Engineer: An arginine stands on a helix at one end of the site, near an isoleucine. The target is a lipid/polyisoprenoid-binding YceI-like domain-containing protein from Rhodobacterales, and the binder is a 63-residue minibinder.

Target: MKLLFKTITIASAFVAGPVLAADWTLNPDTSHLAYGTVKIDDVGEVNSFTNLSGHVSDDGKVTIDIDLSSVETNIDIRNERMIEYVFRKASRATLTAEIDMDEVTKLDVGASNTFEVDAKLALAGTEVEFHTGMFILRLADDAVMVSTNDMVFISTEDAGVSAGVDKLMELAQLPSITRTVPVTARLMFSLDS

Starting binder: NEELEKKIEEVIAKIKKLEKELAEVEKKGSGPKNEEKRLTIIYRLKNAKEHLRVLLRRRRRQQ

This is the structural model for those sequences.
Amino acid sequence: MKLLFKTITIASAFVAGPVLAADWTLNPDTSHLAYGTVKIDDVGEVNSFTNLSGHVSDDGKVTIDIDLSSVETNIDIRNERMIEYVFRKASRATLTAEIDMDEVTKLDVGASNTFEVDAKLALAGTEVEFHTGMFILRLADDAVMVSTNDMVFISTEDAGVSAGVDKLMELAQLPSITRTVPVTARLMFSLDS
Amino acid sequence: NEELEKKIEEVIAKIKKLEKELAEVEKKGSGPKNEEKRLTIIYRLKNAKEHLRVLLRRRRRQQ
């Protein structure tokens, strides 16, 4: 009496889960974007945007969106006039850049560095290109802080907003508003899960 | 000096004119058009007062 054993060969397939390259998302509540203005050749003021969003892909493509309706100058009628005459009711400005992700991935927690970036700012139908140094600090395995290392200066003429600034001067009855605008940013990013 | 003193006088006159305009607007009732005009005058008055402070600082430096 021969017992027939059916040999079932179970091939163990390695199911390698996809290697997910993770992106980074801007935290709007802990990020800050400010720009300065000088009026009357002497009176400095700080303005900001209170609503930012942003994304960094795992291959280093940066997109940051600025809600232009969130402009805060601490004078309500000036906020409205910025929106109407300077931004011409455009809803957003978009900053784009490409970075080397080694600047991020090689940082141990608590480590910091500087790197340089070429960026583009699309604002109210005009594009401005600029080069700036950035400071990066690795806060945690899943968190970085990136800031402008110095100020970025944006020309109102290059940004295509000088006519809007002229209108603001007229309505405010000011003798002058500076046409070179210092900009700083602190940007907090979390690693996507 | 003479040009600076002339500018100071012009800004003082502008402040007095804006104060008068503000008083006239505040006598009128509420309404969105009147409120915008009021806020415009208040903002212009703030700027004119800041302008005067700058000019007075310059005058002290020239003495």

Analyst: That arginine is the target's R81, and the binder's second helix runs from there to target D42. All structures and binding effects here come from computation, not measurement.

Engineer: What does L39F+N47S do in that helix?

Analyst: It is predicted to be harmful. F39 sits more firmly against target I77 than leucine does. S47 still touches target L174 but loses asparagine's hydrogen bonds to target K39 and the A172 backbone, probably because serine is too short.

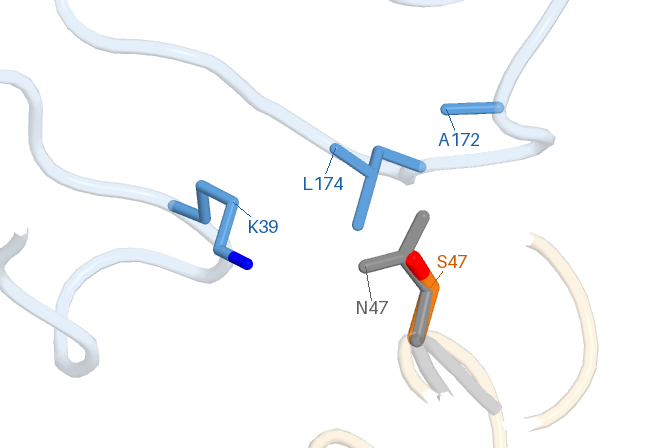
N47S beside target K39, A172 and L174, with the old side chain gray, the new one orange and target residues blue. Each close-up shows one of several predicted models, with close polar atoms joined by dashes; the discussion ignores those that don't recur across predictions.

Engineer: And R44I+E50A+R57E, along the same helix?

Analyst: Predicted affinity falls. I44 loses arginine's hydrogen bond to the target's L171 backbone, A50 loses the salt bridge to target K39, and E57 loses the one to target D42. Binder R58 picks up D42, apparently without making up the difference.

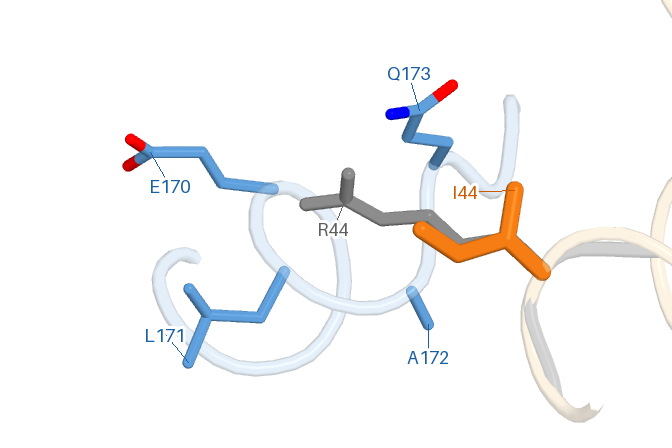
R44I with target E170, L171, A172 and Q173.

Engineer: What about T40D+R44K?

Analyst: This mutant ranks better and becomes the running best. D40 turns threonine's hydrogen bond with target R81 into a salt bridge. K44 keeps contact with target Q173 while letting go of L171 and A172. The new charge pair is the likelier cause, though neither mutation appears alone.

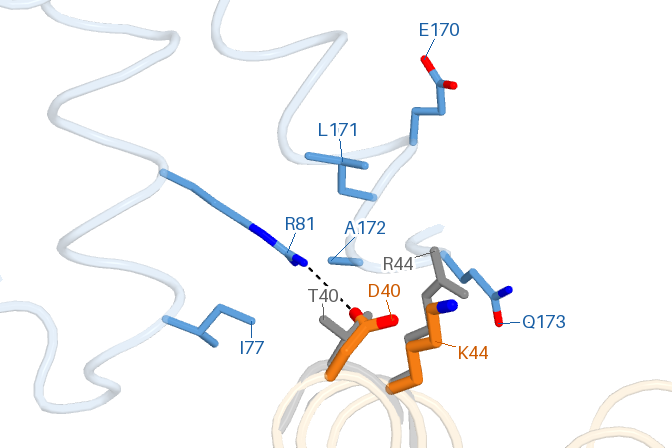
T40D and R44K with target I77, R81, L171, A172 and Q173.

Engineer: From there, D40T+Y43D?

Analyst: It is predicted to weaken binding greatly. The salt bridge to target R81 reverts to a hydrogen bond. Y43's ring lies against target I75, I77, R78 and A172, whereas D43 only grazes that area. A small charged group seems ill suited to this largely hydrophobic patch.

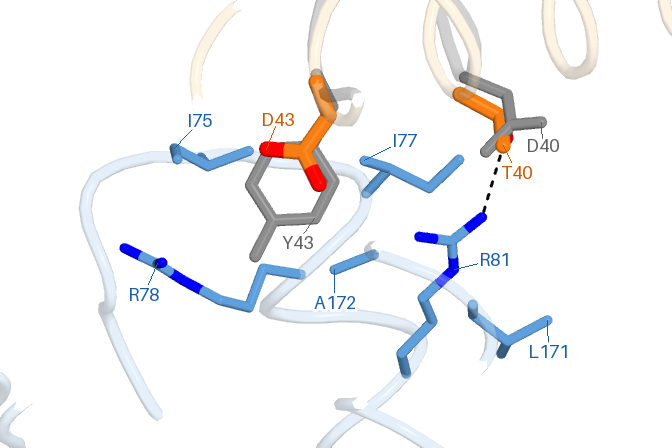
D40T and Y43D with target I75, I77, R78, R81 and A172.

Engineer: And G31S+Y43D+E50D?

Analyst: That ranks worse. Loop position 31 has no steady target contact either way, and D50 preserves the salt bridge to target K39. D43 holds only target I75, and binder K14 loses its hydrogen bond to the target's Q173 backbone. With D40 intact here, suspicion falls on the missing tyrosine.

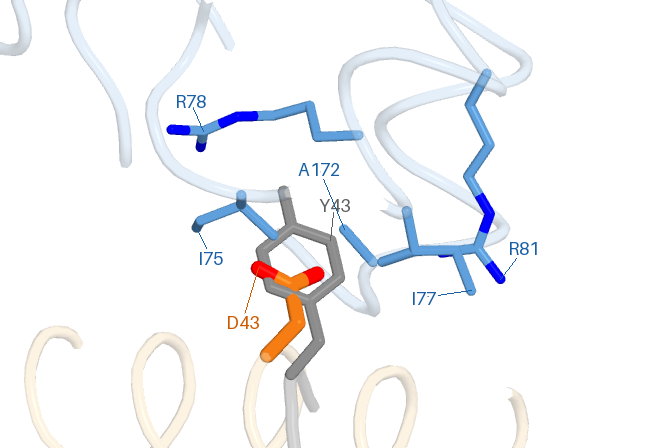
Y43D with target I75, I77, R78, R81 and A172.

Engineer: How does Y43W+K44Y+N47M fare?

Analyst: It is expected to hurt badly. The binder cannot be placed reliably, so its new contacts are unknown. Larger side chains may crowd the surface around target A172, and methionine cannot reproduce N47's hydrogen bonds.

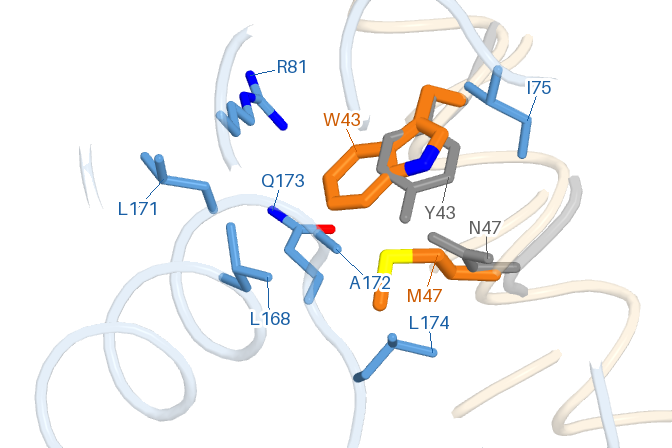
Y43W and N47M, laid onto the earlier design's pose, near target I75, A172 and L174.

Engineer: What happens with D40W+E50W+H51G?

Analyst: Predicted affinity falls sharply, and again the binder's position is uncertain. The mutations remove the acids paired with target R81 and K39, plus the histidine resting against target I40 and P175. Any of these could matter.

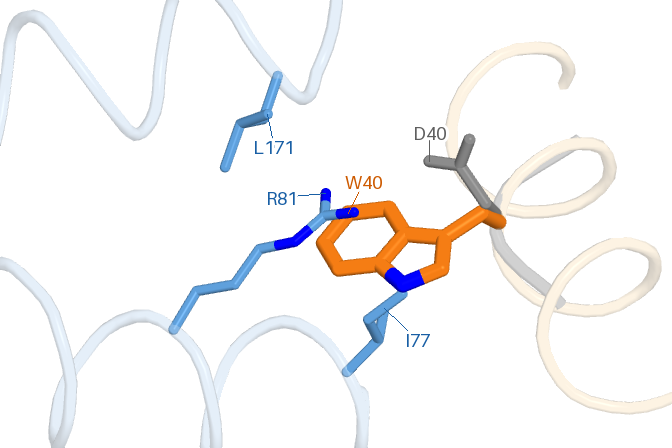
D40W, laid onto the earlier design's pose, near target I77, R81 and L171.

Engineer: And E9Q+K14R+E36Y, spanning both helices?

Analyst: This is predicted to be helpful and becomes the running best. E36 has no steady partner, but Y36 leans on target I77 and hydrogen-bonds to R81, suiting a spot that is both hydrophobic and polar. That plausibly drives the gain, since Q9 stays off the interface and R14 only brushes target Q173, losing lysine's backbone hydrogen bond.

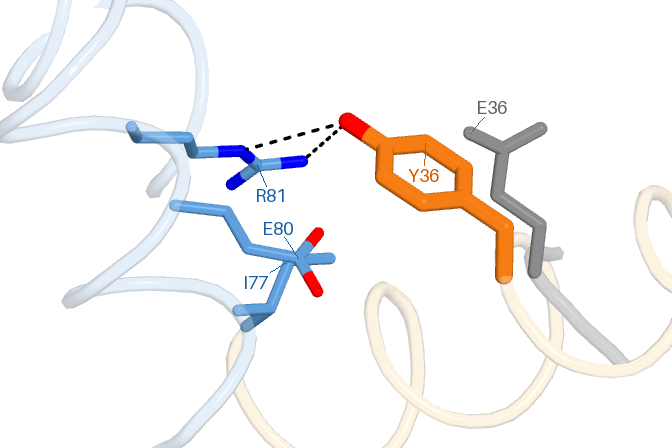
E36Y with target I77, E80 and R81.

Engineer: Next, R14H+L39A?

Analyst: The pair is predicted to strengthen binding and carries forward as the running best. On the first helix, H14 forms a hydrogen bond with target Q173, whose amide suits a polar partner. A39, like leucine, only skims target I77. The hydrogen bond may explain the gain, though alanine could contribute.

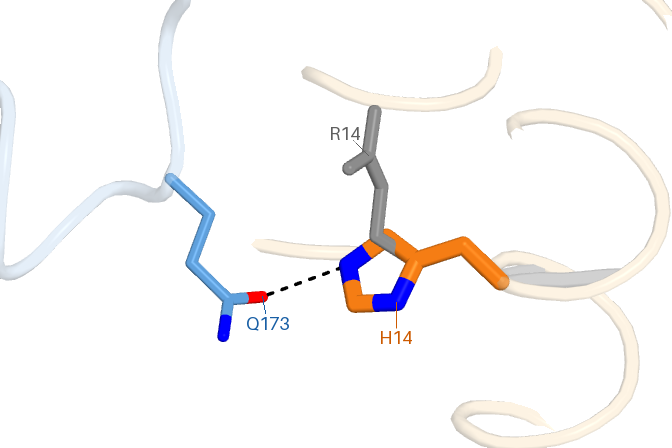
R14H with target Q173.

Engineer: What of E50Q+H51I+R57K?

Analyst: It is predicted to be harmless, with no gain, so the running best stays. Q50 trades the salt bridge to target K39 for a hydrogen bond and still touches V43. I51 covers target I40 and P175 as histidine does, and K57 keeps the salt bridge to target D42.

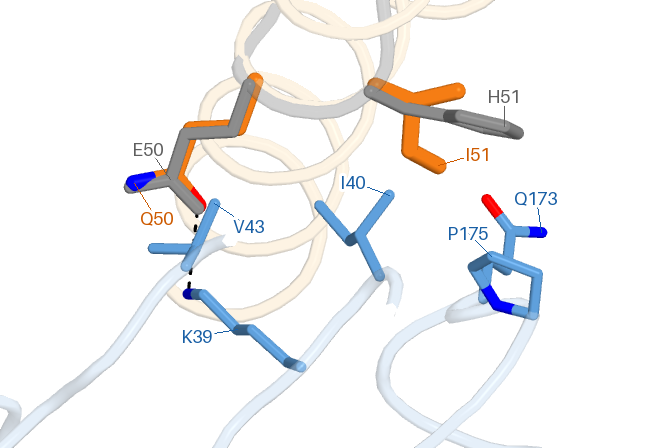
E50Q and H51I with target K39, I40, V43 and P175.

Engineer: And just E50Q+R57K?

Analyst: The ranking is about the same. Target K39 and D42 both keep partners. Binder K46 also no longer sits close to the like-charged K39, which may offset the lost salt bridge at position 50.

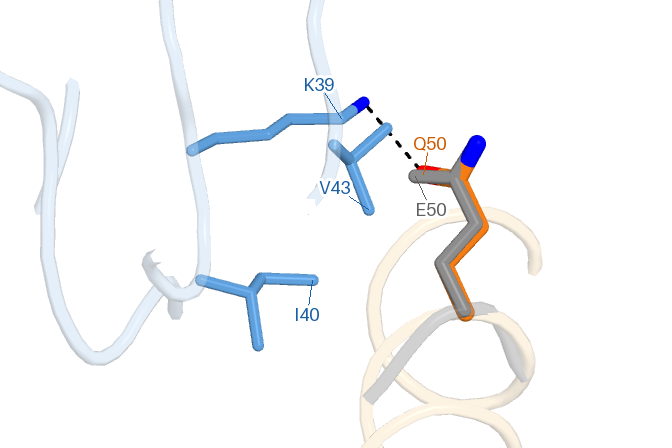
E50Q with target K39, I40 and V43.

Engineer: R38K+R57K, both in the second helix?

Analyst: Predicted affinity holds steady. Position 38 has no lasting target contact with either side chain, and lysine at 57 supplies the same positive charge to target D42.

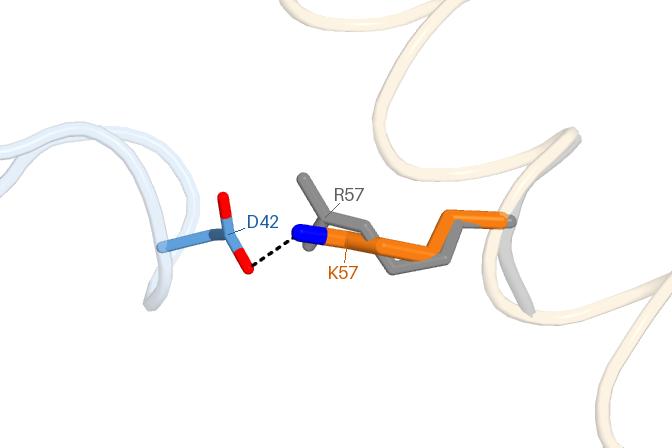
R57K with target D42.

Engineer: What does Y36L+E50L do?

Analyst: It is expected to hurt. L36 loses tyrosine's hold on target I77 and R81. L50 cannot pair with target K39 and only brushes K39, I40 and V43, while binder K46 slips off target I75. Hydrophobic bulk alone seems insufficient, though the two mutations' shares are unclear.

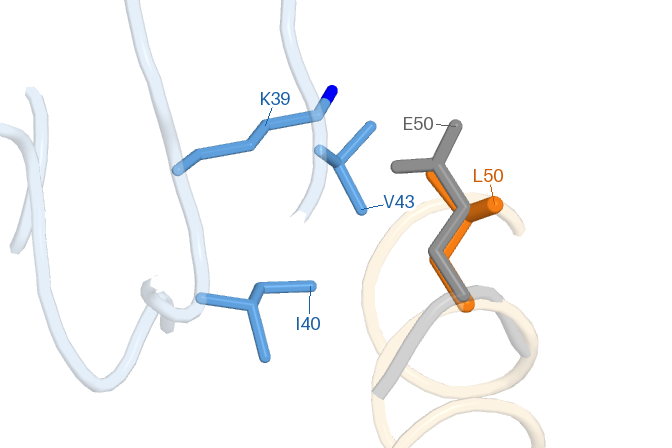
E50L with target K39, I40 and V43.

Engineer: And K28A+R57K?

Analyst: This is predicted to be neutral. Position 28, on the first helix, stays clear of the target, and K57 again pairs with target D42.

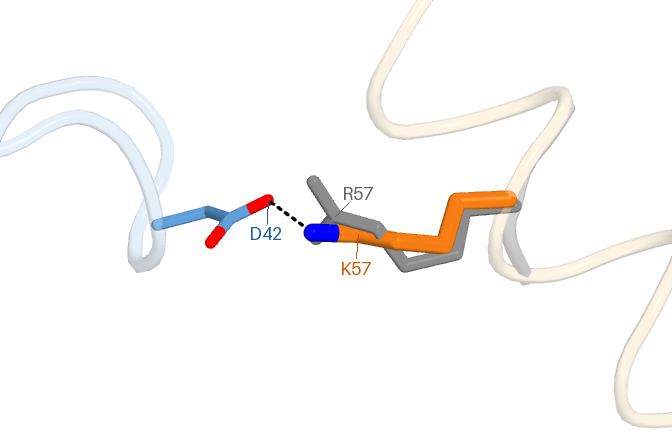
R57K beside target D42.

Engineer: How about E50Q+H51I?

Analyst: It ranks level with the running best. Q50 hydrogen-bonds to target K39, and I51 rests against target I40 and P175. That loop surface apparently accepts an aliphatic side chain as readily as a ring.

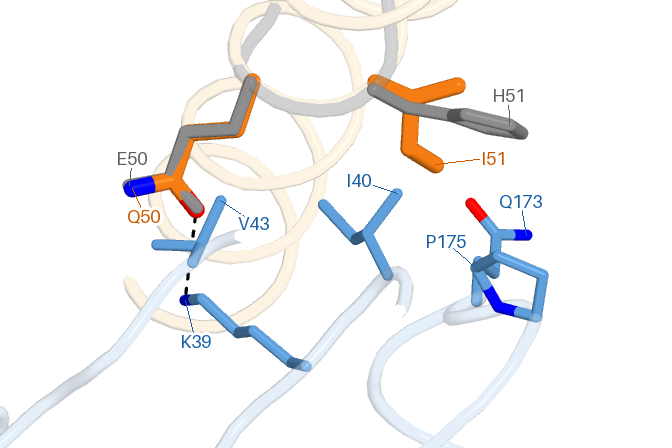
E50Q and H51I beside target K39, I40, V43 and P175.

Engineer: And K44R+N47A+R57M?

Analyst: That is predicted to weaken binding. R44 adds contact with target A172 and a hydrogen bond to Q173, but A47 loses the hydrogen bonds to target K39 and A172, and binder Y43 loses one to target R78. M57 touches target D42 without a salt bridge, which binder R58 supplies instead. Every mutant replacing N47 ranks worse, which suggests it matters, although it never changes alone.

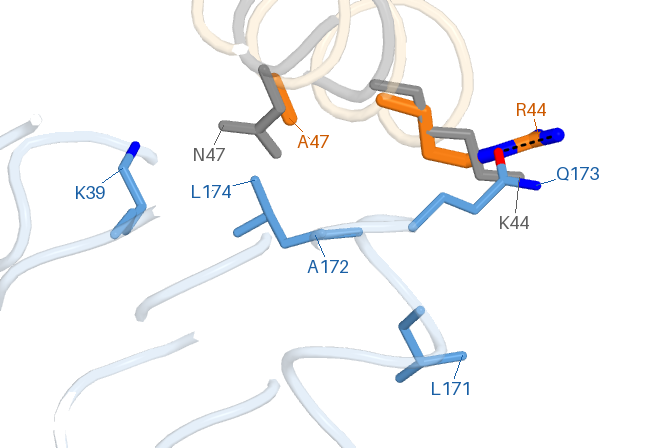
K44R and N47A with target K39, L171, A172, Q173 and L174.

Engineer: Which design is best overall?

Analyst: The one carrying E9Q+K14H+E36Y+L39A+T40D+R44K. It ranks far better than the start, with a confidently predicted interface.

Final binder: NEELEKKIQEVIAHIKKLEKELAEVEKKGSGPKNEYKRADIIYKLKNAKEHLRVLLRRRRRQQ

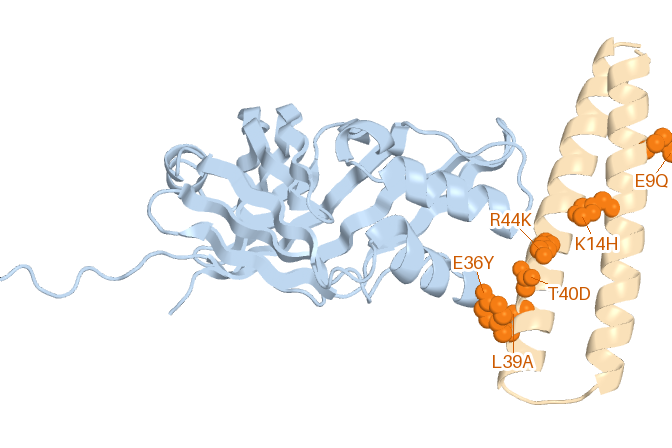
The final complex, with the target pale blue, the binder pale orange and side chains that differ from the start as orange spheres.

Engineer: So what does this target want from a binder?

Analyst: The predictions favor an acid at binder position 40 and a tyrosine at 36 around target R81, with Y43 covering the target's I75 and I77 patch. In the middle they favor N47, bridging target K39 and the A172 backbone, and glutamate or glutamine at 50. Histidine or isoleucine at 51 joins V54 against target I40, arginine or lysine at 57 meets target D42, and H14 and K44 reach target Q173.

They disfavor aspartate at 43, shortening N47, nonpolar residues at 50, and several bulky substitutions at once in the interface. Since every mutant combines mutations, each of these preferences is an inference.